# Fitting a nanobody to an HPr domain

The site on this HPr domain-containing protein from Coriobacteriales poses a mixed chemical problem. Exposed hydrophobic side chains on its helices lie close to arginines, a lysine and several aspartates. A binder has to cover nonpolar surface while leaving nearby charges either solvated or paired.

Target sequence: MVELTHTIKDTLGFHARSVMLVSNECARWKSDMVVAHGSREASADDPIALMGLEAHKGDTISVKISGPDEQDAADFVAHLLRRL

Starting nanobody: EVQLVESGGGLVQPGGSLRLSCAASGFTLSNYLMHWVRQAPGKGLEWIGRINSDDNIRYAPSLKSLVTISRDNSKNTLYLQMNSLRAEDTATYYCVRPLSEYDDDEITHWGQGTTVTVSS

Backbone model:
């Protein structure tokens, strides 16, 4: 299991476009990805649940990645998060 | 150019089964991540599941035993098989092609939806 953390810099927060990019990346890997904001968690497979995390600029999210390709997936997701 | 047309909805009795279709045009369906989502009357959107270009399928945990996603590449058509239907499955069902980071298209593509009504 690999855990990433990221503080959102986008002025719109973790919004529909950012959510969809994370969800798309999840679908490219065999690993499961769970995104958390505070006590709220959502599978990255479910873009609707990801929007429900209500993470805004300045909020910190975590991404837990578990599976056979978890390290490669985590490297890619880390690059994706830097754009958020 | 990109179009998604859902069909197969209708009135069905509780416990029944129904197969929904999503006919795609303007792109090759098997090359894209595709989702099924639904919206019950007066409620928000609910994710059902998705299939990626490698045929890996994931479902919402609450629906996993009730639904099956499949694709017929020769017809460029995505399917949602629903079994053991209940009144709470009454909704408009949509297939969705999400926005891709290397796609010049800035919108997520949705079909028009097909309505399923589960009523005795």
């Amino acid at each position: 299991m690999v855990e990433l953390t990221h503080t959102i810099k986008d002025t719109l927060g973790f919004h529909a476009r950012s959510v969809m990019l994370v969800s798309n990346e999840c679908a490219r890997w065999k690993s499961d990805m769970v995104v958390a904001h505070g006590s709220r968690e959502a599978s990255a497979d479910d873009p609707i649940a990801l929007m429900g995390l209500e993470a805004h600029k300045g909020d910190t999210i975590s991404v837990k990645i578990s599976g056979p390709d978890e390290q490669d997936a985590a490297d890619f997701v880390a690059h994706l998060l830097r754009r958020l | 150019e990109v179009q998604l047309v859902e069909s197969g909805g209708g009135l069905v009795q509780p416990g029944g089964s129904l197969r929904l279709s999503c006919a795609a045009s303007g792109f090759t369906l098997s090359n894209y991540l595709m989702h099924w989502v639904r919206q019950a009357p007066g409620k928000g959107l609910e994710w059902i599941g998705r299939i990626n270009s490698d045929d890996n399928i994931r479902y919402a945990p609450s629906l996993k035993s009730l639904v099956t996603i499949s694709r017929d590449n020769s017809k460029n058509t995505l399917y949602l098989q629903m079994n053991s239907l209940r009144a709470e499955d009454t909704a408009t069902y949509y297939c969705v092609r999400p926005l891709s980071e290397y796609d010049d298209d800035e919108i997520t593509h949705w079909g028009q939806g097909t309505t399923v009504t589960v009523s005795s």

No binding is measured here, and all structures and outcomes come from a structure prediction model. Numbering is sequential along each chain and follows no antibody scheme. Each mutant is built on the working design, the best so far, and is compared with it. Mutations are always in the nanobody, whose binding loops are CDR1, CDR2 and CDR3.

## Mutant 1

With arginine 58 to lysine in CDR2 and leucine 99 to serine in CDR3, predicted binding is weaker than for the starting design. Lys58 keeps the salt bridges to target Asp32 and Asp45 but loses the hydrogen bond to the target's Lys30 backbone. Ser99 keeps its backbone hydrogen bond to target Asn24 but no longer packs against target Arg17. Either loss could matter.

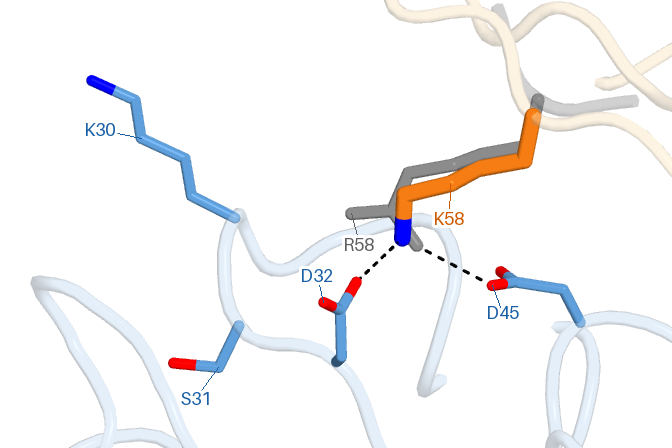
Arginine 58 (gray) to lysine (orange), with target Lys30, Asp32 and Asp45 in blue. The close-ups each come from a single predicted structure, whose polar contacts are dashed; the text counts only contacts that most of the models share.

## Mutant 2

Histidine 35 to asparagine in CDR1, with arginine 58 to glutamate, is set against the working design, and its computed binding is far inferior. No reliable complex emerges. His35 ordinarily rests on target Pro47, and Glu58 would face target Asp32 and Asp45, so lost packing and charge repulsion are both plausible causes.

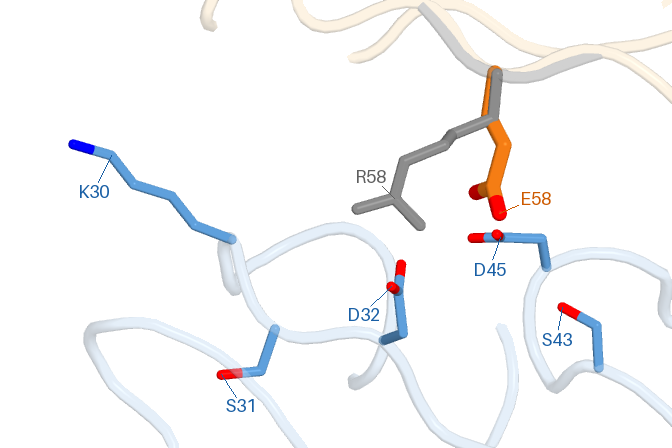
Arginine 58 to glutamate, overlaid on the earlier pose near target Asp32 and Asp45.

## Mutant 3

For asparagine 56 to aspartate in CDR2 and leucine 99 to isoleucine, the predicted binding verdict is favorable. Ile99 retains leucine's contacts and adds packing against target Met20 and Leu21, while residue 56 has no stable partner in either form. Isoleucine's branching may suit this nonpolar helix face, though neither mutation is tested alone. Both enter the working design.

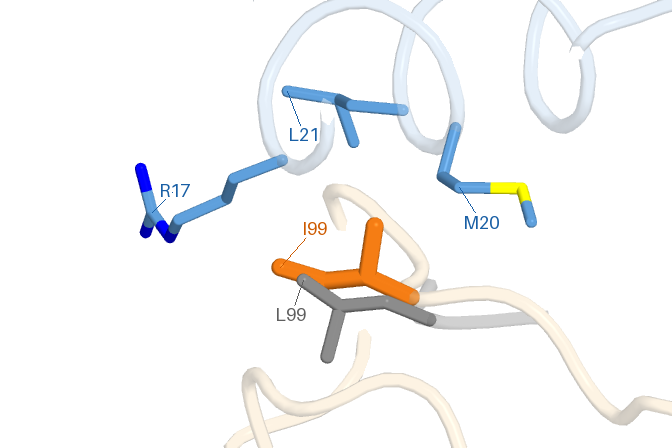
Leucine 99 to isoleucine, with target Arg17, Met20 and Leu21.

## Mutant 4

With arginine 50 to tyrosine and arginine 58 to glutamate in place, binding is expected to be much weaker. The model cannot place the nanobody with confidence. Both CDR2 arginines normally pair with target Asp45, so this acidic patch probably loses its countercharges while gaining a repulsive neighbor.

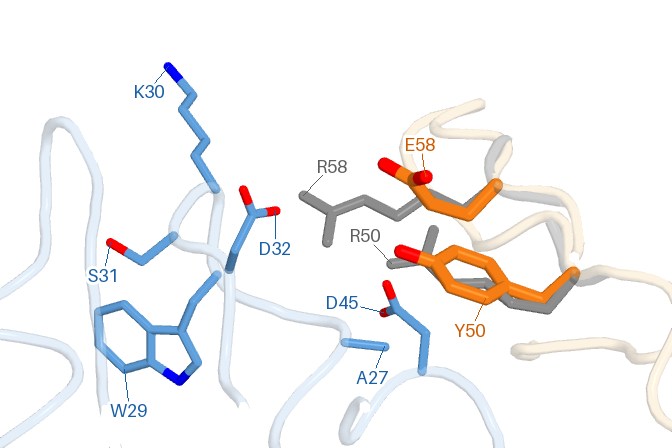
Arginine 50 to tyrosine and arginine 58 to glutamate, overlaid on the earlier pose near target Asp32 and Asp45.

## Mutant 5

The CDR3 mutant combining tyrosine 102 to arginine and glutamate 106 to isoleucine is far inferior in modelled binding. Its docking is uncertain. In the working design, Tyr102 only grazes target Glu25 and Arg28, while Glu106 pairs with target Arg17. A more positive loop may sit poorly beside those arginines.

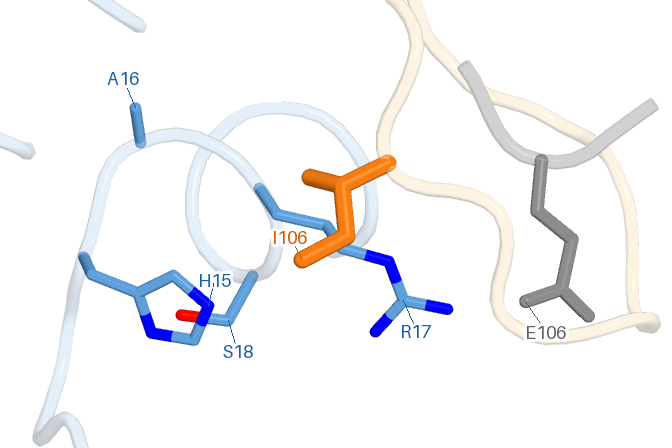
Glutamate 106 to isoleucine, overlaid on the earlier pose near target Arg17.

## Mutant 6

For histidine 35 to serine with arginine 58 to lysine, the binding prediction is strongly unfavorable. The small Ser35 loses contact with target Pro47. Lys58 again keeps both salt bridges but misses the target's Lys30 backbone, suggesting that arginine's broad guanidinium group supplies more than charge.

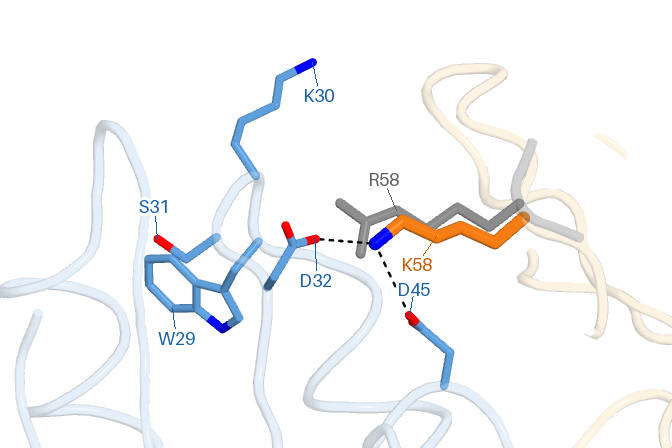
Arginine 58 to lysine, with target Lys30, Asp32 and Asp45.

## Mutant 7

With leucine 33 to serine and histidine 35 to tryptophan in CDR1, plus threonine 108 to methionine in CDR3, predicted binding is much weaker. No dependable pose results. Serine may forfeit Leu33's packing against target Asn24 and Ala27, and tryptophan may crowd target Pro47. Thr108 only skims target Met20, and methionine's effect there is unresolved.

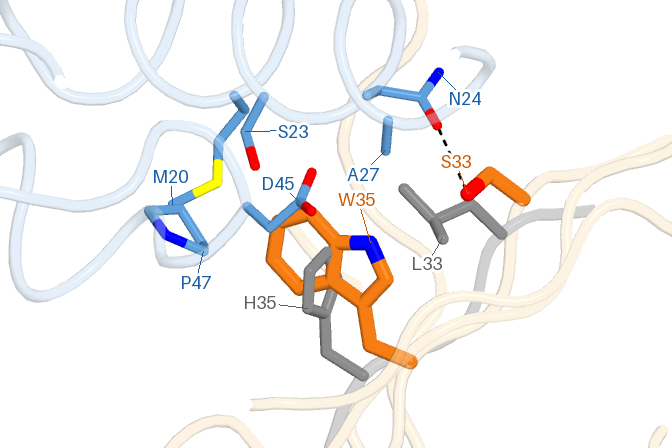
Leucine 33 to serine and histidine 35 to tryptophan, with target Asn24, Ala27 and Pro47.

## Mutant 8

Isoleucine 99 to glutamine is compared with the working design, and its computed binding is inferior. The backbone hydrogen bond to target Asn24 survives, but packing against target Arg17, Met20 and Leu21 disappears, as does the salt bridge from binder Glu106. This single mutation suggests that the patch prefers a nonpolar side chain.

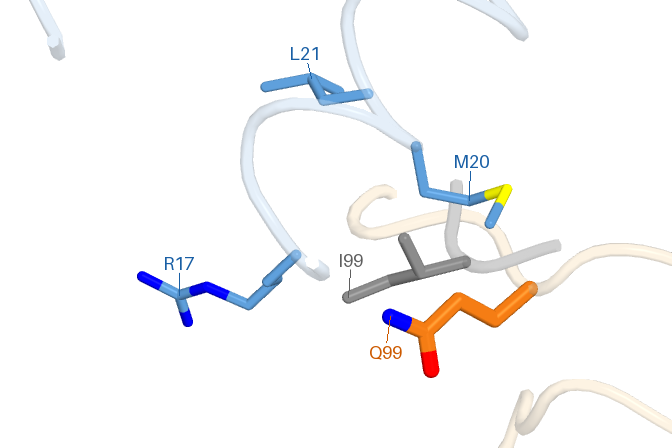
Isoleucine 99 to glutamine, with target Arg17, Met20 and Leu21.

## Mutant 9

For asparagine 52 to valine in CDR2 and glutamate 101 to lysine in CDR3, the modelled verdict is strongly unfavorable. The complex is poorly defined. Valine's side chain cannot reproduce Asn52's hydrogen bond to the target's Ala27 backbone, and lysine reverses a charge that pairs with target Arg83. Either could contribute.

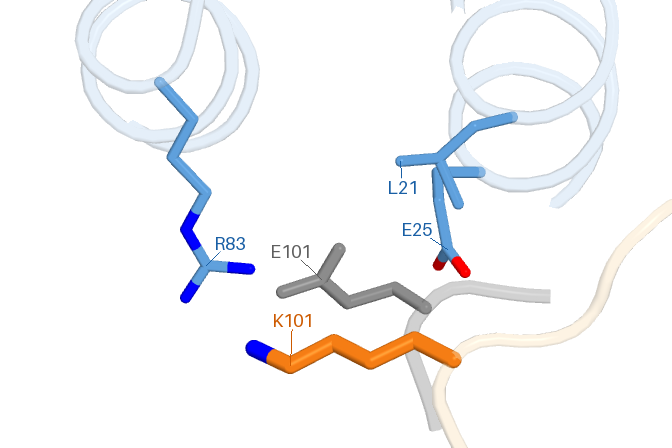
Glutamate 101 to lysine, overlaid on the earlier pose near target Glu25 and Arg83.

## Mutant 10

With proline 98 to glutamine and serine 100 to threonine in CDR3, expected binding is much weaker. The model settles on no clear arrangement. Both original residues engage target Asn24, Pro98 by packing and Ser100 by a hydrogen bond. Removing proline's rigid ring or adding threonine's methyl group may disturb that fit.

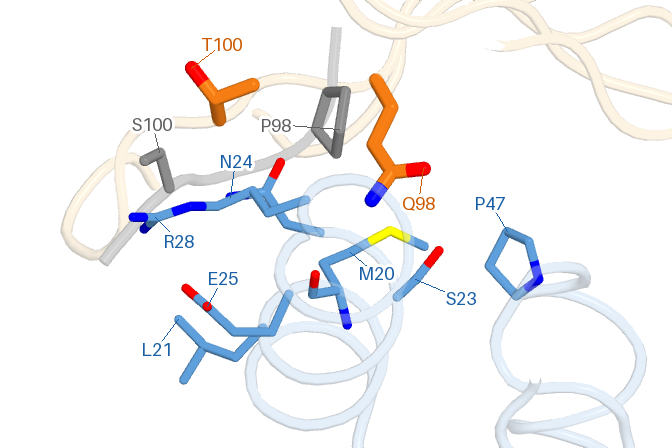
Proline 98 to glutamine and serine 100 to threonine, with target Met20 and Asn24.

## Mutant 11

Set against the working design, arginine 58 to tyrosine with glutamate 101 to tyrosine gives far inferior predicted binding. There is no trustworthy pose to inspect. Neutral rings cannot replace the salt bridges from Arg58 to target Asp32 and Asp45 or from Glu101 to target Arg83, but the two losses need not matter equally.

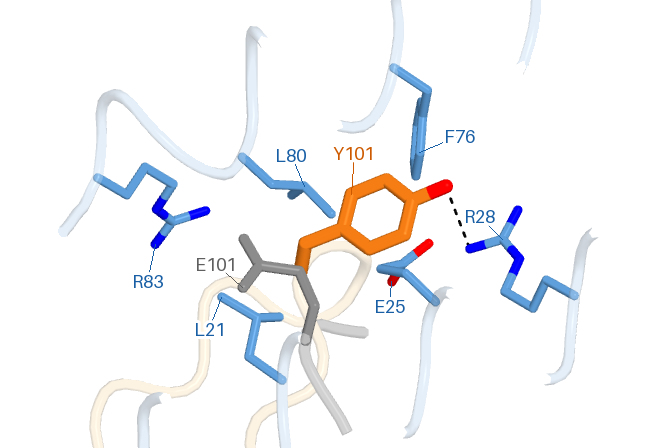
Glutamate 101 to tyrosine, with target Leu21, Glu25 and Arg83.

## Mutant 12

For proline 98 to leucine, glutamate 101 to tyrosine and tyrosine 102 to arginine, the computed verdict is unfavorable. Residue 98 shifts its packing from target Asn24 to Met20, Tyr101 gives up the salt bridge to target Arg83, and Arg102 finds no lasting partner. Binder Ile99 also leaves target Leu21, hinting at a poorer fit of the whole loop.

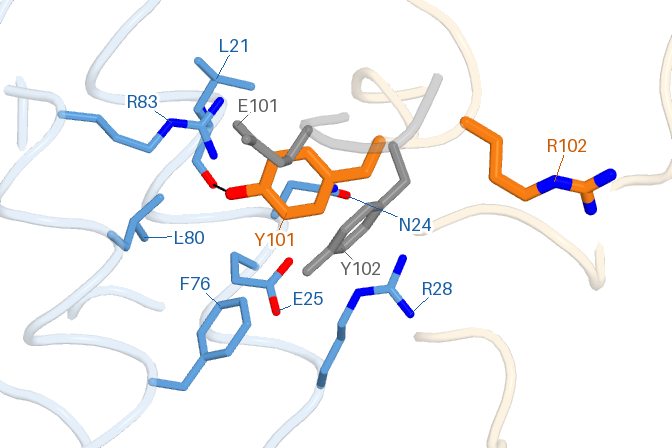
Glutamate 101 to tyrosine and tyrosine 102 to arginine, with target Asn24, Arg28 and Arg83.

## Mutant 13

With glutamate 101 to asparagine in place, predicted binding is stronger. Asn101 only brushes target Arg17 and Leu21, and the salt bridges from binder positions 101 and 106 both vanish. Binder Tyr102 now lies against target Leu21, which may compensate, although the contacts do not fully explain the gain. Asn101 joins the working design.

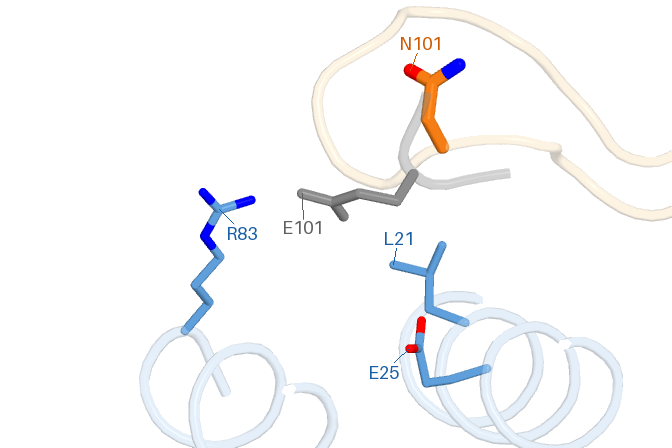
Glutamate 101 to asparagine, with target Leu21, Glu25 and Arg83.

## Mutant 14

The mutant carrying asparagine 101 to glutamate, glutamate 106 to leucine and threonine 108 to valine is inferior in modelled binding. Leu106 packs against target Arg17, but Glu101 and Val108 make only glancing contacts. Binder Ile99 and Tyr102 both lose their packing on target Leu21, and Tyr102 also leaves target Arg83, which may outweigh the new contact.

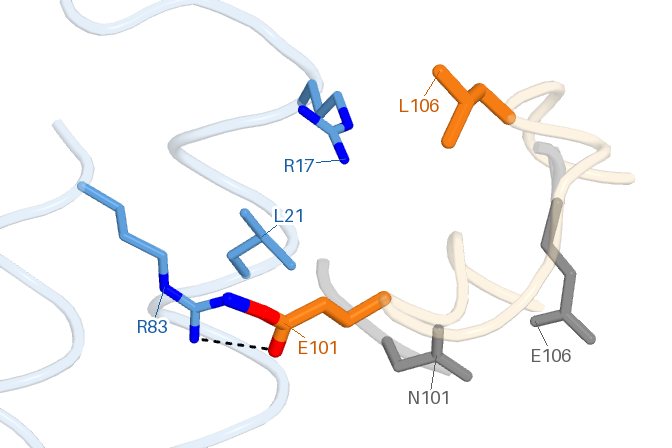
Asparagine 101 to glutamate and glutamate 106 to leucine, with target Arg17, Leu21 and Arg83.

## Mutant 15

For asparagine 101 to glutamate, isoleucine 107 to threonine and threonine 108 to valine, all in CDR3, the predicted verdict is strongly favorable. Glu101 pairs with target Arg83 and rests on target Leu21, while nonpolar Val108 covers target Met20. Elsewhere, binder Asp56 and Glu106 gain salt bridges to target Lys30 and Arg17 respectively, and binder Val37 meets target Ile48.

Residue 107 has no stable target contact before or after. Mutant 14 shares the other two mutations, so the contrast points to Thr107, the retained Glu106, or both. All three mutations are carried forward.

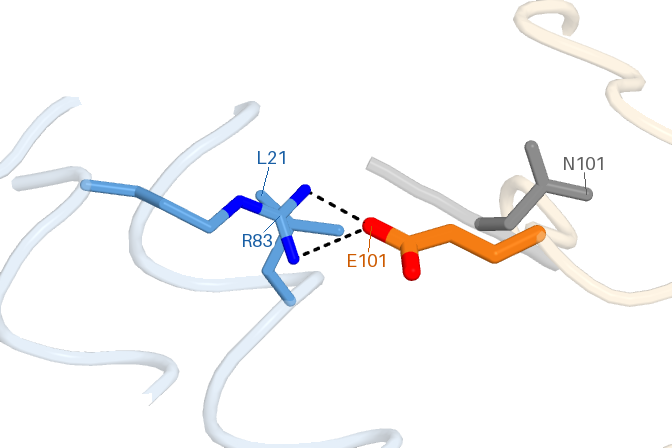
Asparagine 101 to glutamate, with target Leu21 and Arg83.

## Mutant 16

With isoleucine 99 to leucine and glutamate 106 to serine, computed binding is weaker than for the new working design. Leu99 keeps isoleucine's contacts and also reaches target Arg17. Ser106 loses the salt bridge to that arginine, and binder Asp56 parts from target Lys30, so lost charge pairing seems the likelier cause.

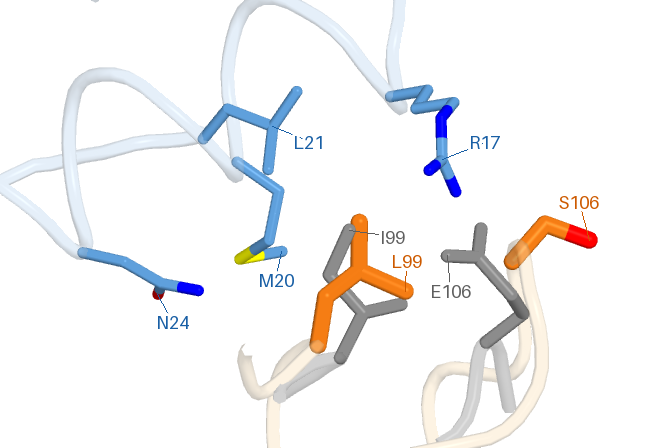
Isoleucine 99 to leucine and glutamate 106 to serine, with target Arg17, Met20 and Leu21.

## Mutant 17

Proline 98 to glutamine with isoleucine 99 to phenylalanine is set against the working design, and its predicted binding is far inferior. Gln98 adds hydrogen bonds to target Ser23 and the target's Met20 backbone. Phe99 still covers the helix but loses the backbone hydrogen bond to target Asn24. Binder Leu33 also leaves that asparagine, and binder Glu101 approaches the like-charged target Glu25. The larger side chains may displace the loop.

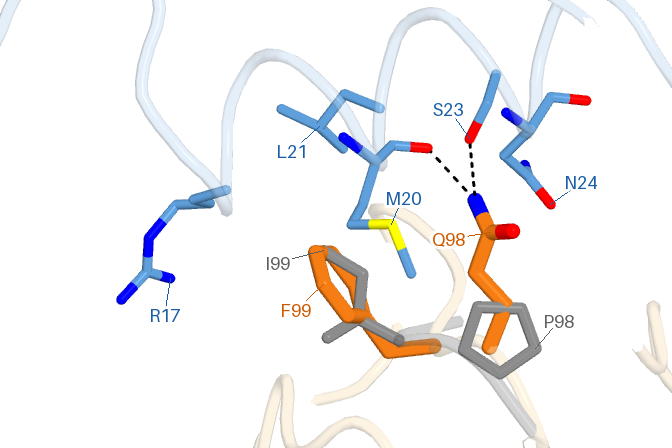
Proline 98 to glutamine and isoleucine 99 to phenylalanine, with target Met20, Ser23 and Asn24.

## Mutant 18

For leucine 33 to histidine, the binding prediction is strongly unfavorable. His33 still contacts target Asn24 and Ala27, but binder Val37, Asp56 and Val108 lose their respective partners, target Ile48, Lys30 and Met20. Binder Trp47 takes up the contact with target Ile48. The flat, more polar ring may alter how the whole nanobody sits.

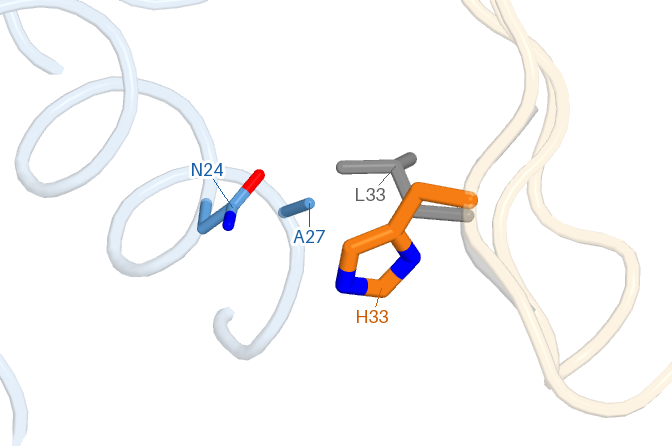
Leucine 33 to histidine, with target Asn24 and Ala27.

## Mutant 19

With arginine 58 to tryptophan and proline 98 to asparagine, binding is expected to be much weaker. No convincing complex forms in the model. Tryptophan offers no charge to target Asp32 and Asp45, and asparagine replaces a rigid, nonpolar neighbor of target Met20. Both changes may be costly.

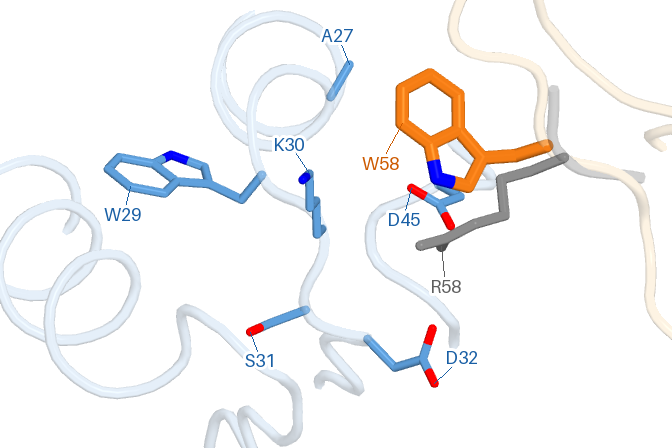
Arginine 58 to tryptophan, overlaid on the earlier pose near target Asp32 and Asp45.

## The resulting design

Mutant 15 is the best overall, with a confidently modelled interface and far stronger predicted binding than the start. It carries asparagine 56 to aspartate, leucine 99 to isoleucine, isoleucine 107 to threonine and threonine 108 to valine. Position 101 is back to its original glutamate.

Final sequence: EVQLVESGGGLVQPGGSLRLSCAASGFTLSNYLMHWVRQAPGKGLEWIGRINSDDDIRYAPSLKSLVTISRDNSKNTLYLQMNSLRAEDTATYYCVRPISEYDDDETVHWGQGTTVTVSS

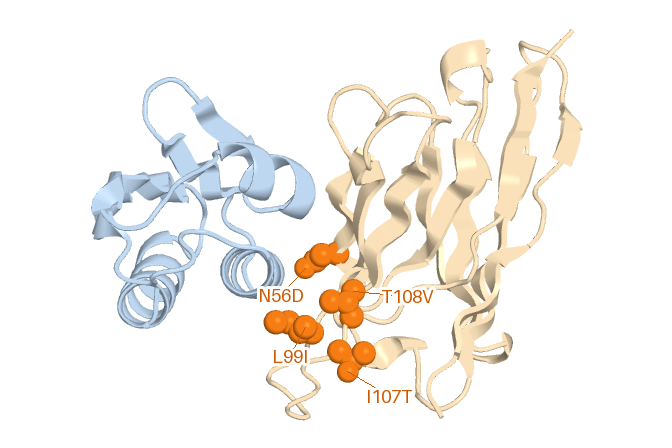
The final complex, with the target pale blue, the binder pale orange and side chains that differ from the start as orange spheres.

## What this target wants

The predictions favor binder arginines at 50 and 58, facing the target's Asp45 and, for Arg58, also Asp32. They favor compact nonpolar residues, binder Pro98, Ile99 and Val108, over the target's Met20 and Leu21 patch, along with binder Leu33 against target Asn24 and Ala27. Binder His35 and the unmutated framework residues Val37, Leu45 and Trp47 cover the region around target Pro47 and Ile48, while binder Asn52 hydrogen bonds to the target backbone.

Around this core, the favored design pairs binder Asp56, Glu101 and Glu106 with target Lys30, Arg83 and Arg17 respectively. These pairs appear to depend on context, since asparagine at 101 improves an earlier design while giving up two of them.

The predictions most directly disfavor histidine at 33 and glutamine at 99, each tested alone. Combined mutations also argue, less specifically, against replacing His35, Arg58, Pro98 or Glu106, or adding positive charge to CDR3. Overall, they favor side chains that let the packing and salt bridges form together over ones that add local contacts at the expense of others.